# A minibinder for a Moorena oxidoreductase

The starting design is a 92-residue minibinder that lays its third strand alongside a strand of its target, with helices closing in on either side. The target is an SDR family NAD(P)-dependent oxidoreductase from unclassified Moorena, possibly just one domain of it. Every structure and binding outcome here is computed, not measured.

Target: MNLKNQVKDRPKTALITGASSGIGYEFTKLFARDGYKLVLVARSESKLSQLAEDFREKFGTFVRVIPVLSLVSKTSCLP

Starting design: MTMKEIIDILKETAKGYPKGQMMIMPIKGEMVAMIKATDNVMVVIALDDTKDQVKNFSLEEGKRMVTTFFNNLFPVIQELVEIDEAEKRANQ

Modelled complex:
């Protein structure tokens, strides 16, 4: 039972695609506020790295970035 | 209803999902899927904003695209699941 909080609660993890803009970015913000560790996936490595740094500073949470070029290649016809 | 309110509702709704169940829905012209991989690992697949193309999206096309993203990410998702399971055993 998590009511016995003498054991350190470990943060939950959210993996979020499209994290640099749109709905993915909104999800990222709300999960960060809830103390989740973040695994952020998007096309732009530079945007993800900047977001990760901002979120680490603001929330002090673990942020992992995955620039997924293979996903961009497979979805290139979706613009 | 605001984007924040919609997303908050989806987050709370996903907490009650069976593990592995995928929920797919359009939100403001974007297709979004949420998957509860474990009680501690949530996966959100948000497709890029392609507003003109989303007007032509069928539900089936959206599901196919989300499934493709999920399959490409599966090794990472599995890694996160395995880390979560290992941490649970260490904390029992």
């Amino acid at each position: 039972m998590n009511l016995k909080n003498q054991v350190k609660d470990r943060p939950k993890t959210a993996l979020i695609t499209g994290a640099s803009s749109g709905i993915g970015y909104e999800f990222t913000k709300l999960f960060a506020r809830d103390g989740y560790k973040l695994v952020l996936v998007a096309r732009s490595e530079s945007k993800l790295s900047q977001l990760a740094e901002d979120f680490r500073e603001k929330f002090g949470t673990f942020v992992r970035v995955i620039p997924v070029l293979s996903l961009v290649s497979k979805t290139s016809c979706l613009p | 209803m605001t984007m924040k309110e919609i997303i908050d509702i989806l987050k709370e709704t996903a907490k009650g999902y069976p593990k592995g169940q995928m929920m797919i829905m359009p939100i403001k012209g974007e297709m979004v899927a949420m998957i509860k991989a474990t009680d501690n690992v949530m996966v959100v697949i948000a497709l890029d904003d392609t507003k003109d193309q989303v007007k032509n999206f069928s539900l089936e096309e959206g599901k196919r695209m989300v499934t493709t993203f999920f399959n490409n990410l599966f090794p990472v998702i599995q890694e996160l699941v395995e880390i979560d399971e290992a941490e649970k055993r260490a904390n029992q």

Target residues are labelled as such; all others are the binder's. M42, V44 and A46 form backbone hydrogen bonds along target T13, L15 and T17. Helix 1 covers target F27 and L30, helix 2 reaches target R43, and helix 3 runs across target L15 toward target R10. Each round modifies the working design, the best so far.

## Strand 3 and the flanking helices

Q: Round 1. Suppose V43A and K88Y were present. Would this become a poorer binder?

A: No, it is predicted to be about as good, and the working design stands. Alanine in strand 3 only grazes target L15, where valine sat snugly. In helix 3, tyrosine leans on target R10 more than lysine did, while E87 loses its salt bridge there. These changes may offset each other, or each may matter little.

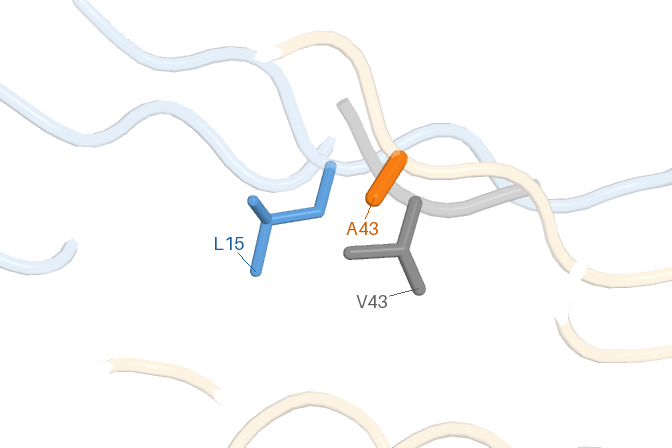
V43A beside target L15, with the old side chain gray, the new one orange and target residues blue. In every panel, a dashed line is a polar contact in that particular model; some don't hold up in repeat predictions, and the text doesn't count them.

Q: Round 2. How does the I7K, F69Y variant compare with the working design?

A: Its predicted affinity is a close match, so neither substitution is kept. Lysine in helix 1 gives up isoleucine's contacts with target E26 and F27 but pairs with target D34. Tyrosine in helix 3 reaches target L71 and V72, and the binder settles differently.

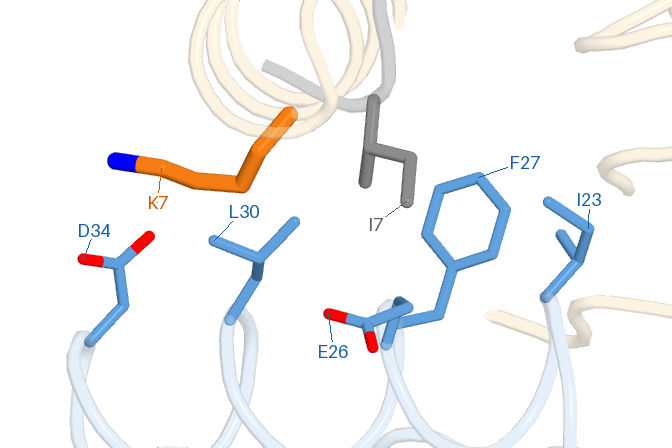
I7K with target I23, E26, F27, L30 and D34.

Q: Round 3. Does D8E with L59Q bind better or worse?

A: Better, by prediction, and this becomes the working design. In helix 1, aspartate only brushed target L30, whereas the longer glutamate forms a salt bridge with target R33. Position 59 in helix 3 stays off the target. The bridge is a tempting explanation, but the substitutions arrived together.

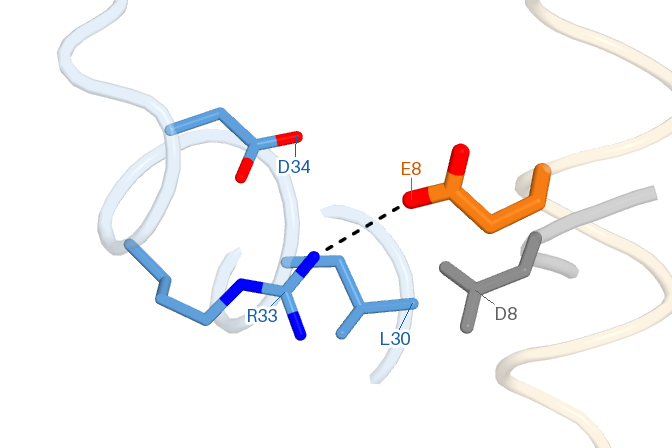
D8E with target L30, R33 and D34.

Q: Round 4. Would V44G and V76L make a poorer binder?

A: Yes, a far poorer one in the model, and both are dropped. Glycine keeps the strand's hydrogen bonds but loses valine's contacts with target I16, F27 and F31, and the binder moves. Leucine at 76 still meets target I66. An emptied hydrophobic pocket and a floppier strand are the likeliest causes.

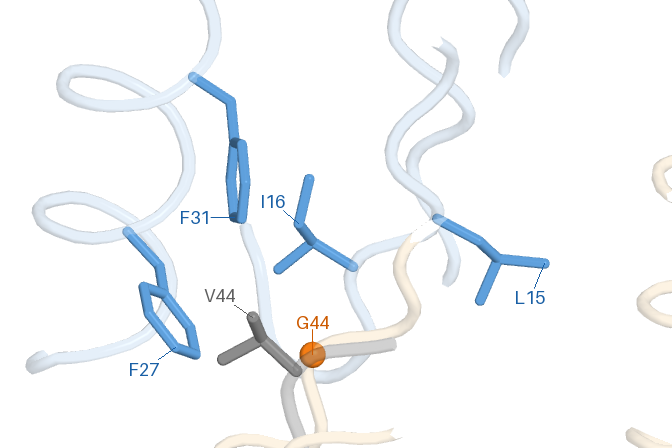
V44G with target L15, I16, F27 and F31.

## The hydrophobic patches and their rims

Q: Round 5. How does I27R with L73M compare in affinity?

A: It is predicted to fall far short and is discarded. Isoleucine in strand 1 rested against target I23 and F27, while arginine scarcely reaches target I23. Methionine in helix 3 adds target T17 and L71 to leucine's contact with target V41. A charge may suit the greasy patch poorly, though methionine could share the blame.

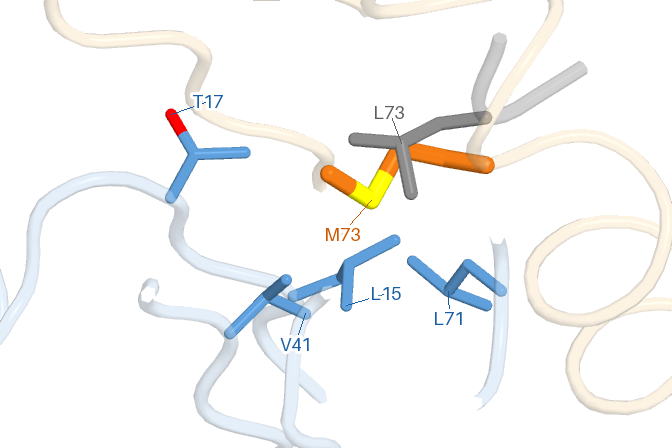
L73M with target L15, T17, V41 and L71.

Q: Round 6. Is D39N with L80N better or worse?

A: Predicted binding drops sharply, so the working design stays. Loop position 39 skims target K12 either way. In helix 3, asparagine abandons leucine's place on target L15 and V39 to hydrogen-bond with target R64, which loses its bridge to E79. The polar contact probably cannot repay the lost hydrophobic burial.

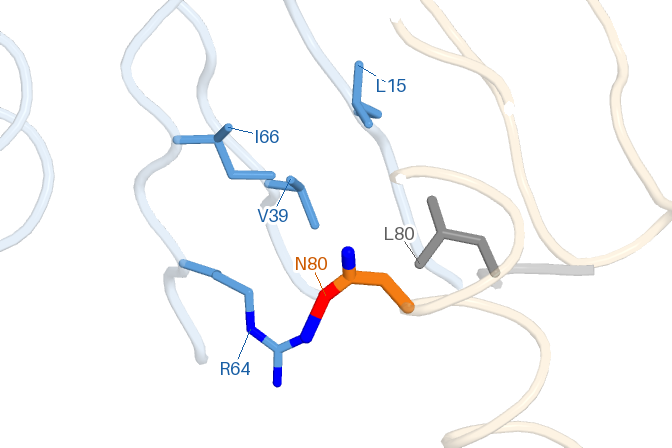
L80N with target L15, V39, R64 and I66.

Q: Round 7. Suppose E8L and V41I were present. Would binding suffer?

A: No, it is expected to stay about level, and neither is adopted. Leucine exchanges the bridge to target R33 for contact with target L30. Strand position 41 remains marginal to target T13. The bridge from round 3 therefore looks replaceable.

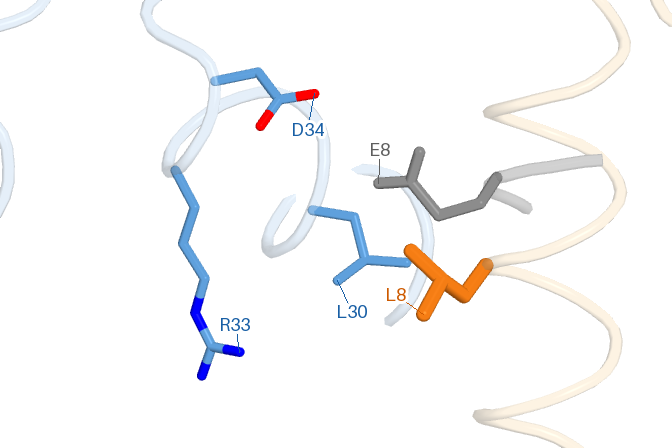
E8L with target L30, R33 and D34.

Q: Round 8. Where does K4G with T68D stand against the working design?

A: It falls short in predicted affinity and is set aside. Position 4 hardly meets target L30 before or after, and position 68 has no lasting target contact, so the contacts offer no explanation. Glycine might destabilize helix 1.

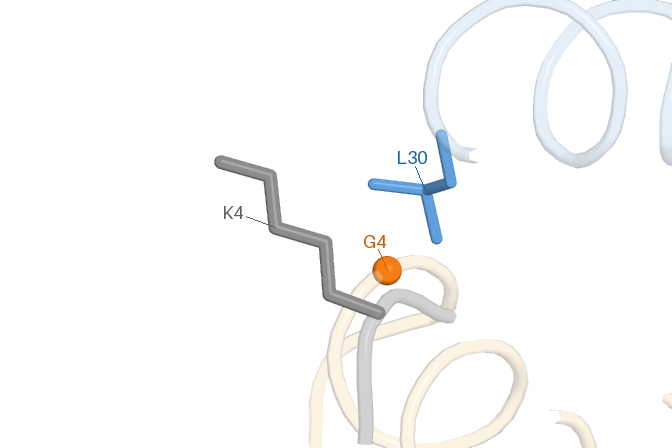
K4G near target L30.

## Helix 2, helix 3 and the paired strand

Q: Round 9. Do D48T and D84H raise or lower affinity?

A: They lower it in the prediction and are dropped. In helix 2, aspartate lay at the fringe of target G18; threonine hydrogen-bonds to the backbone of target S21 and meets target G22 and I23. Histidine in helix 3 forfeits the salt bridge to target R10, a loss that may outweigh those gains.

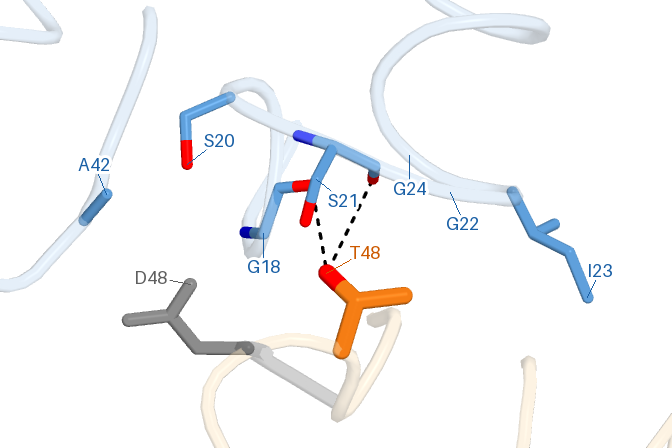
D48T with target G18, S21, G22 and I23.

Q: Round 10. Would F69I and D84Y leave a poorer binder?

A: Yes, the computed binding is poorer, and neither is kept. Isoleucine meets target L71, where phenylalanine had only brushed target T17. Tyrosine cannot form aspartate's bridge to target R10. Both replacements of D84 accompany a decline, suggesting that its charge matters, although neither was tested alone.

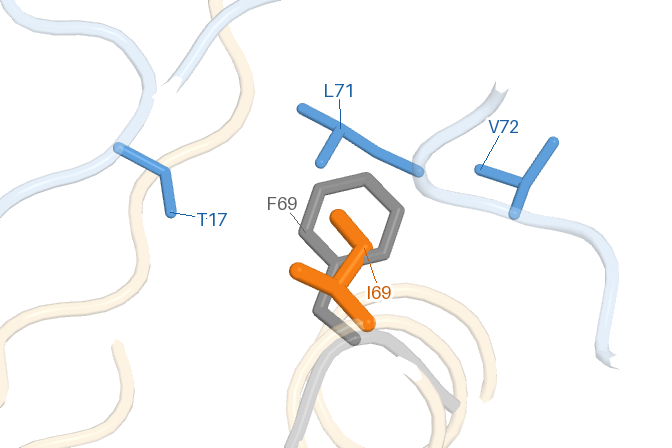
F69I with target T17, L71 and V72.

Q: Round 11. How does A46P with K51L compare?

A: It closely matches the working design in predicted affinity and does not replace it. Proline lacks the amide hydrogen for a backbone bond to target T17, but nestles against target T17 and I23 as the binder repositions, perhaps compensating. Position 51 in helix 2 stays clear of the target.

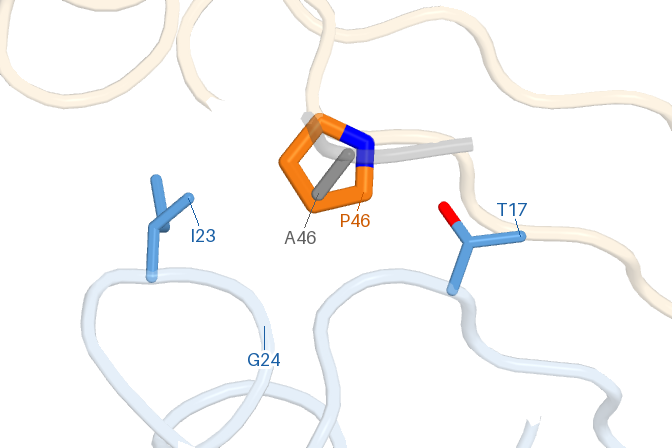
A46P with target T17, I23 and G24.

Q: Round 12. Is M42T with L47T better or worse?

A: Worse, as modelled, so both are left behind. T42 retains methionine's backbone bonds and its contact with target F31, while position 47 in helix 2 stays out of the interface. I45 loses touch with target T17. The contacts explain little, though the smaller, more polar side chains might weaken the binder's own packing.

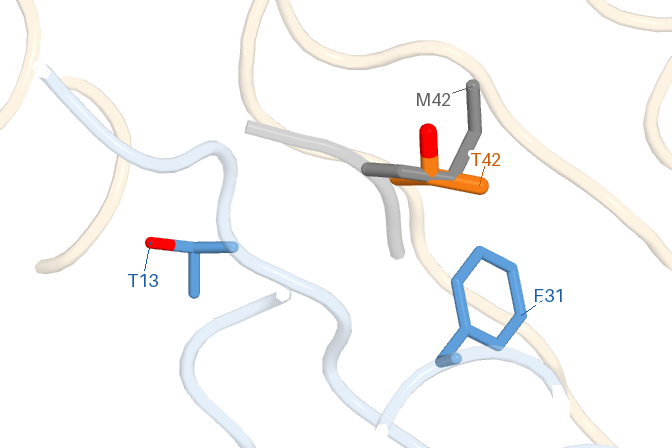
M42T with target T13 and F31.

## Around target R43 and V72

Q: Round 13. Suppose M65Y and P75K were present. Would this be a poorer binder?

A: No, a better one by prediction, and it becomes the working design. Tyrosine in helix 3 reaches target V72, which methionine did not. Position 75 stays off the target, but removing proline may steady that helix. E30 gains a hydrogen bond to the backbone of target I23, and D49 a bridge to target R43, while helix 1 loses contacts. Neither substitution can claim the credit alone.

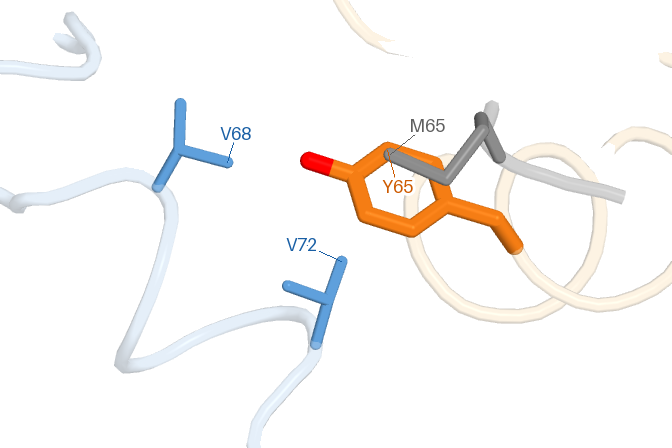
M65Y with target V68 and V72, the old binder overlaid on the new pose.

Q: Round 14. How does D52S with K88F compare in affinity?

A: It is predicted to fall far short and is rejected. Serine in helix 2 loses aspartate's bridge to target R43; the D49 bridge and E30 hydrogen bond also disappear. Phenylalanine lies against target R10, much as tyrosine did in round 1 without a net cost. That tentatively points to D52S.

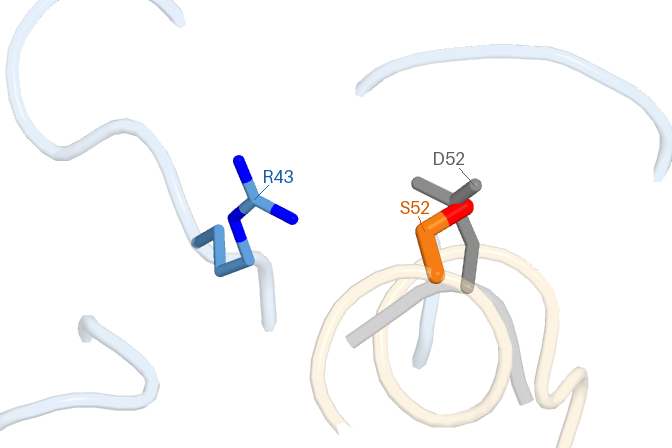
D52S beside target R43.

Q: Round 15. Does Q53M with E87D bind better or worse?

A: Neither; predicted binding is about the same, and the working design stands. Methionine in helix 2 meets target R43 and V68 just as glutamine did. The shorter aspartate loses glutamate's bridges to target R10 and K37, which thus appear dispensable.

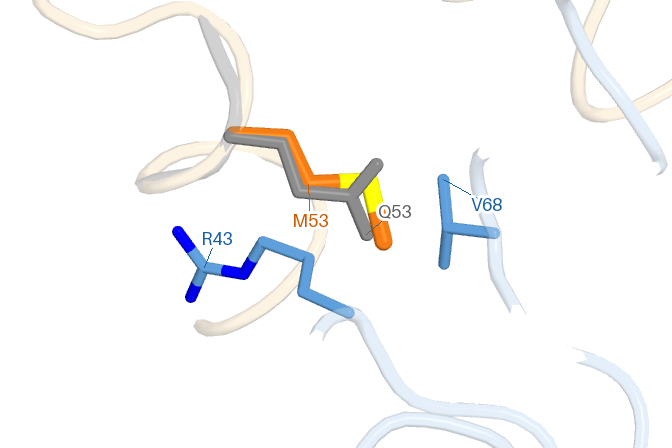
Q53M with target R43 and V68.

Q: Round 16. Would the reversions E8D and Y65M weaken binding?

A: No, it is computed to be about as good, though E8 and Y65 stay. Position 8 is now off the target with either acid, and methionine only grazes target V72, which T68 now meets. This suggests that the earlier gains owe more to L59Q and P75K, perhaps through the binder's fold.

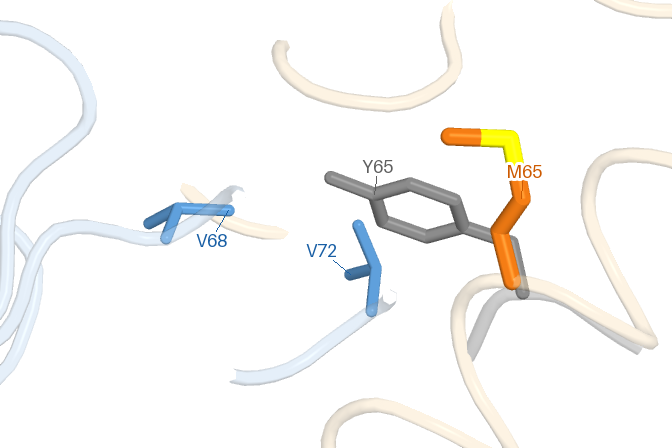
Y65M with target V68 and V72.

Q: Round 17. How does E30D with L73I compare?

A: It falls far short in predicted affinity and is not carried forward. In strand 2, aspartate seems too short to keep glutamate's hold on target I23. Isoleucine leaves target L15 and T17 for target V41, and the bridges to target R43 vanish. Either conservative substitution could be responsible.

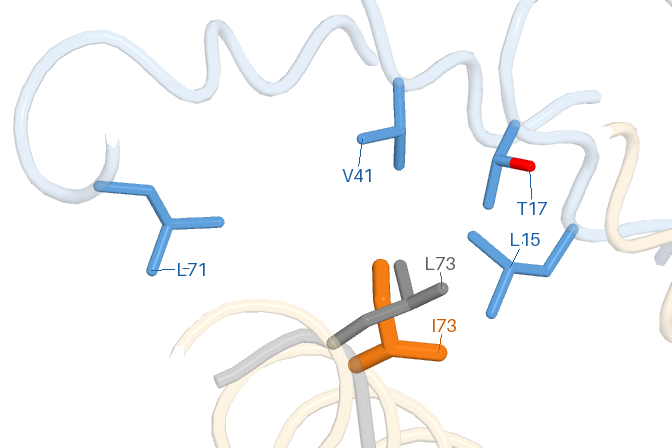
L73I with target L15, T17, V41 and L71.

Q: Round 18. Is D49T with K88V better or worse?

A: Neither; the prediction is about level, and the working design stays. Threonine keeps aspartate's contact with target G18, but both it and D52 lack bridges to target R43. Valine, like lysine, hardly reaches target R10. Losing the helix 2 bridges therefore seems insufficient to explain rounds 14 and 17.

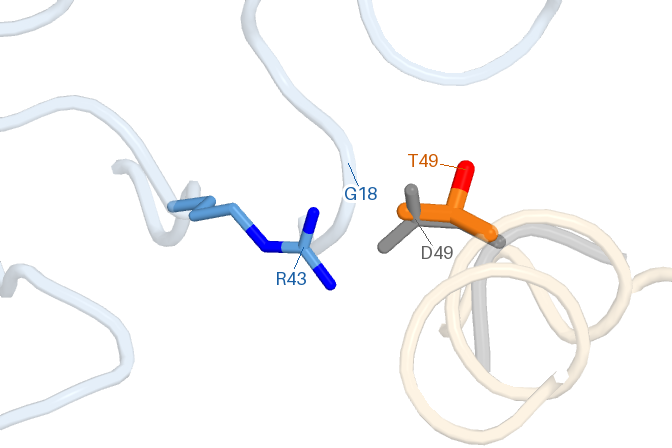
D49T with target G18 and R43.

## What this target wants

The best design overall comes from round 13 and carries D8E, L59Q, M65Y and P75K. It is predicted to bind far better than the start, with a confidently modelled interface.

Final design: MTMKEIIEILKETAKGYPKGQMMIMPIKGEMVAMIKATDNVMVVIALDDTKDQVKNFSQEEGKRYVTTFFNNLFKVIQELVEIDEAEKRANQ

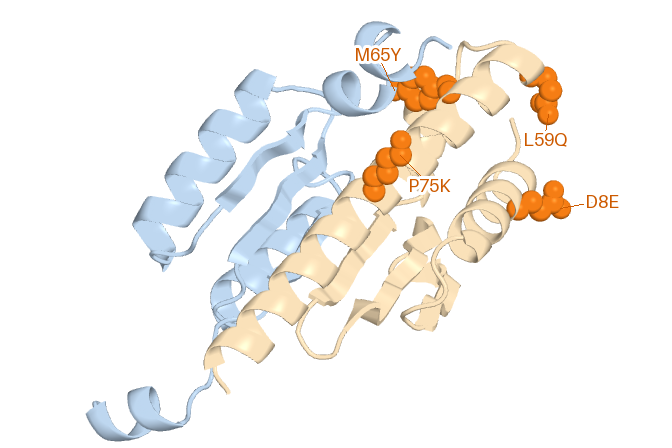
The final complex, with the target pale blue, the binder pale orange and side chains that differ from the start as orange spheres.

The predictions favor a strand paired along target T13 to T17 and surrounded by hydrophobic side chains: V44 against target I16, F27 and F31, I27 against target I23 and F27, and leucines at 73 and 80 over target L15. At the edges, they favor a glutamate at 30 that reaches the backbone of target I23 and an aspartate at 84 facing target R10. M42 and D52 are also worth keeping, for less clear reasons. Positions 8, 53, 65 and 87 look permissive, while Q59 and K75 may help helix 3 without touching the target.

The predictions argue against hollowing out position 44, putting polar or charged groups on the hydrophobic patches, and reshaping L73. Because substitutions came in pairs, each of these preferences remains an inference.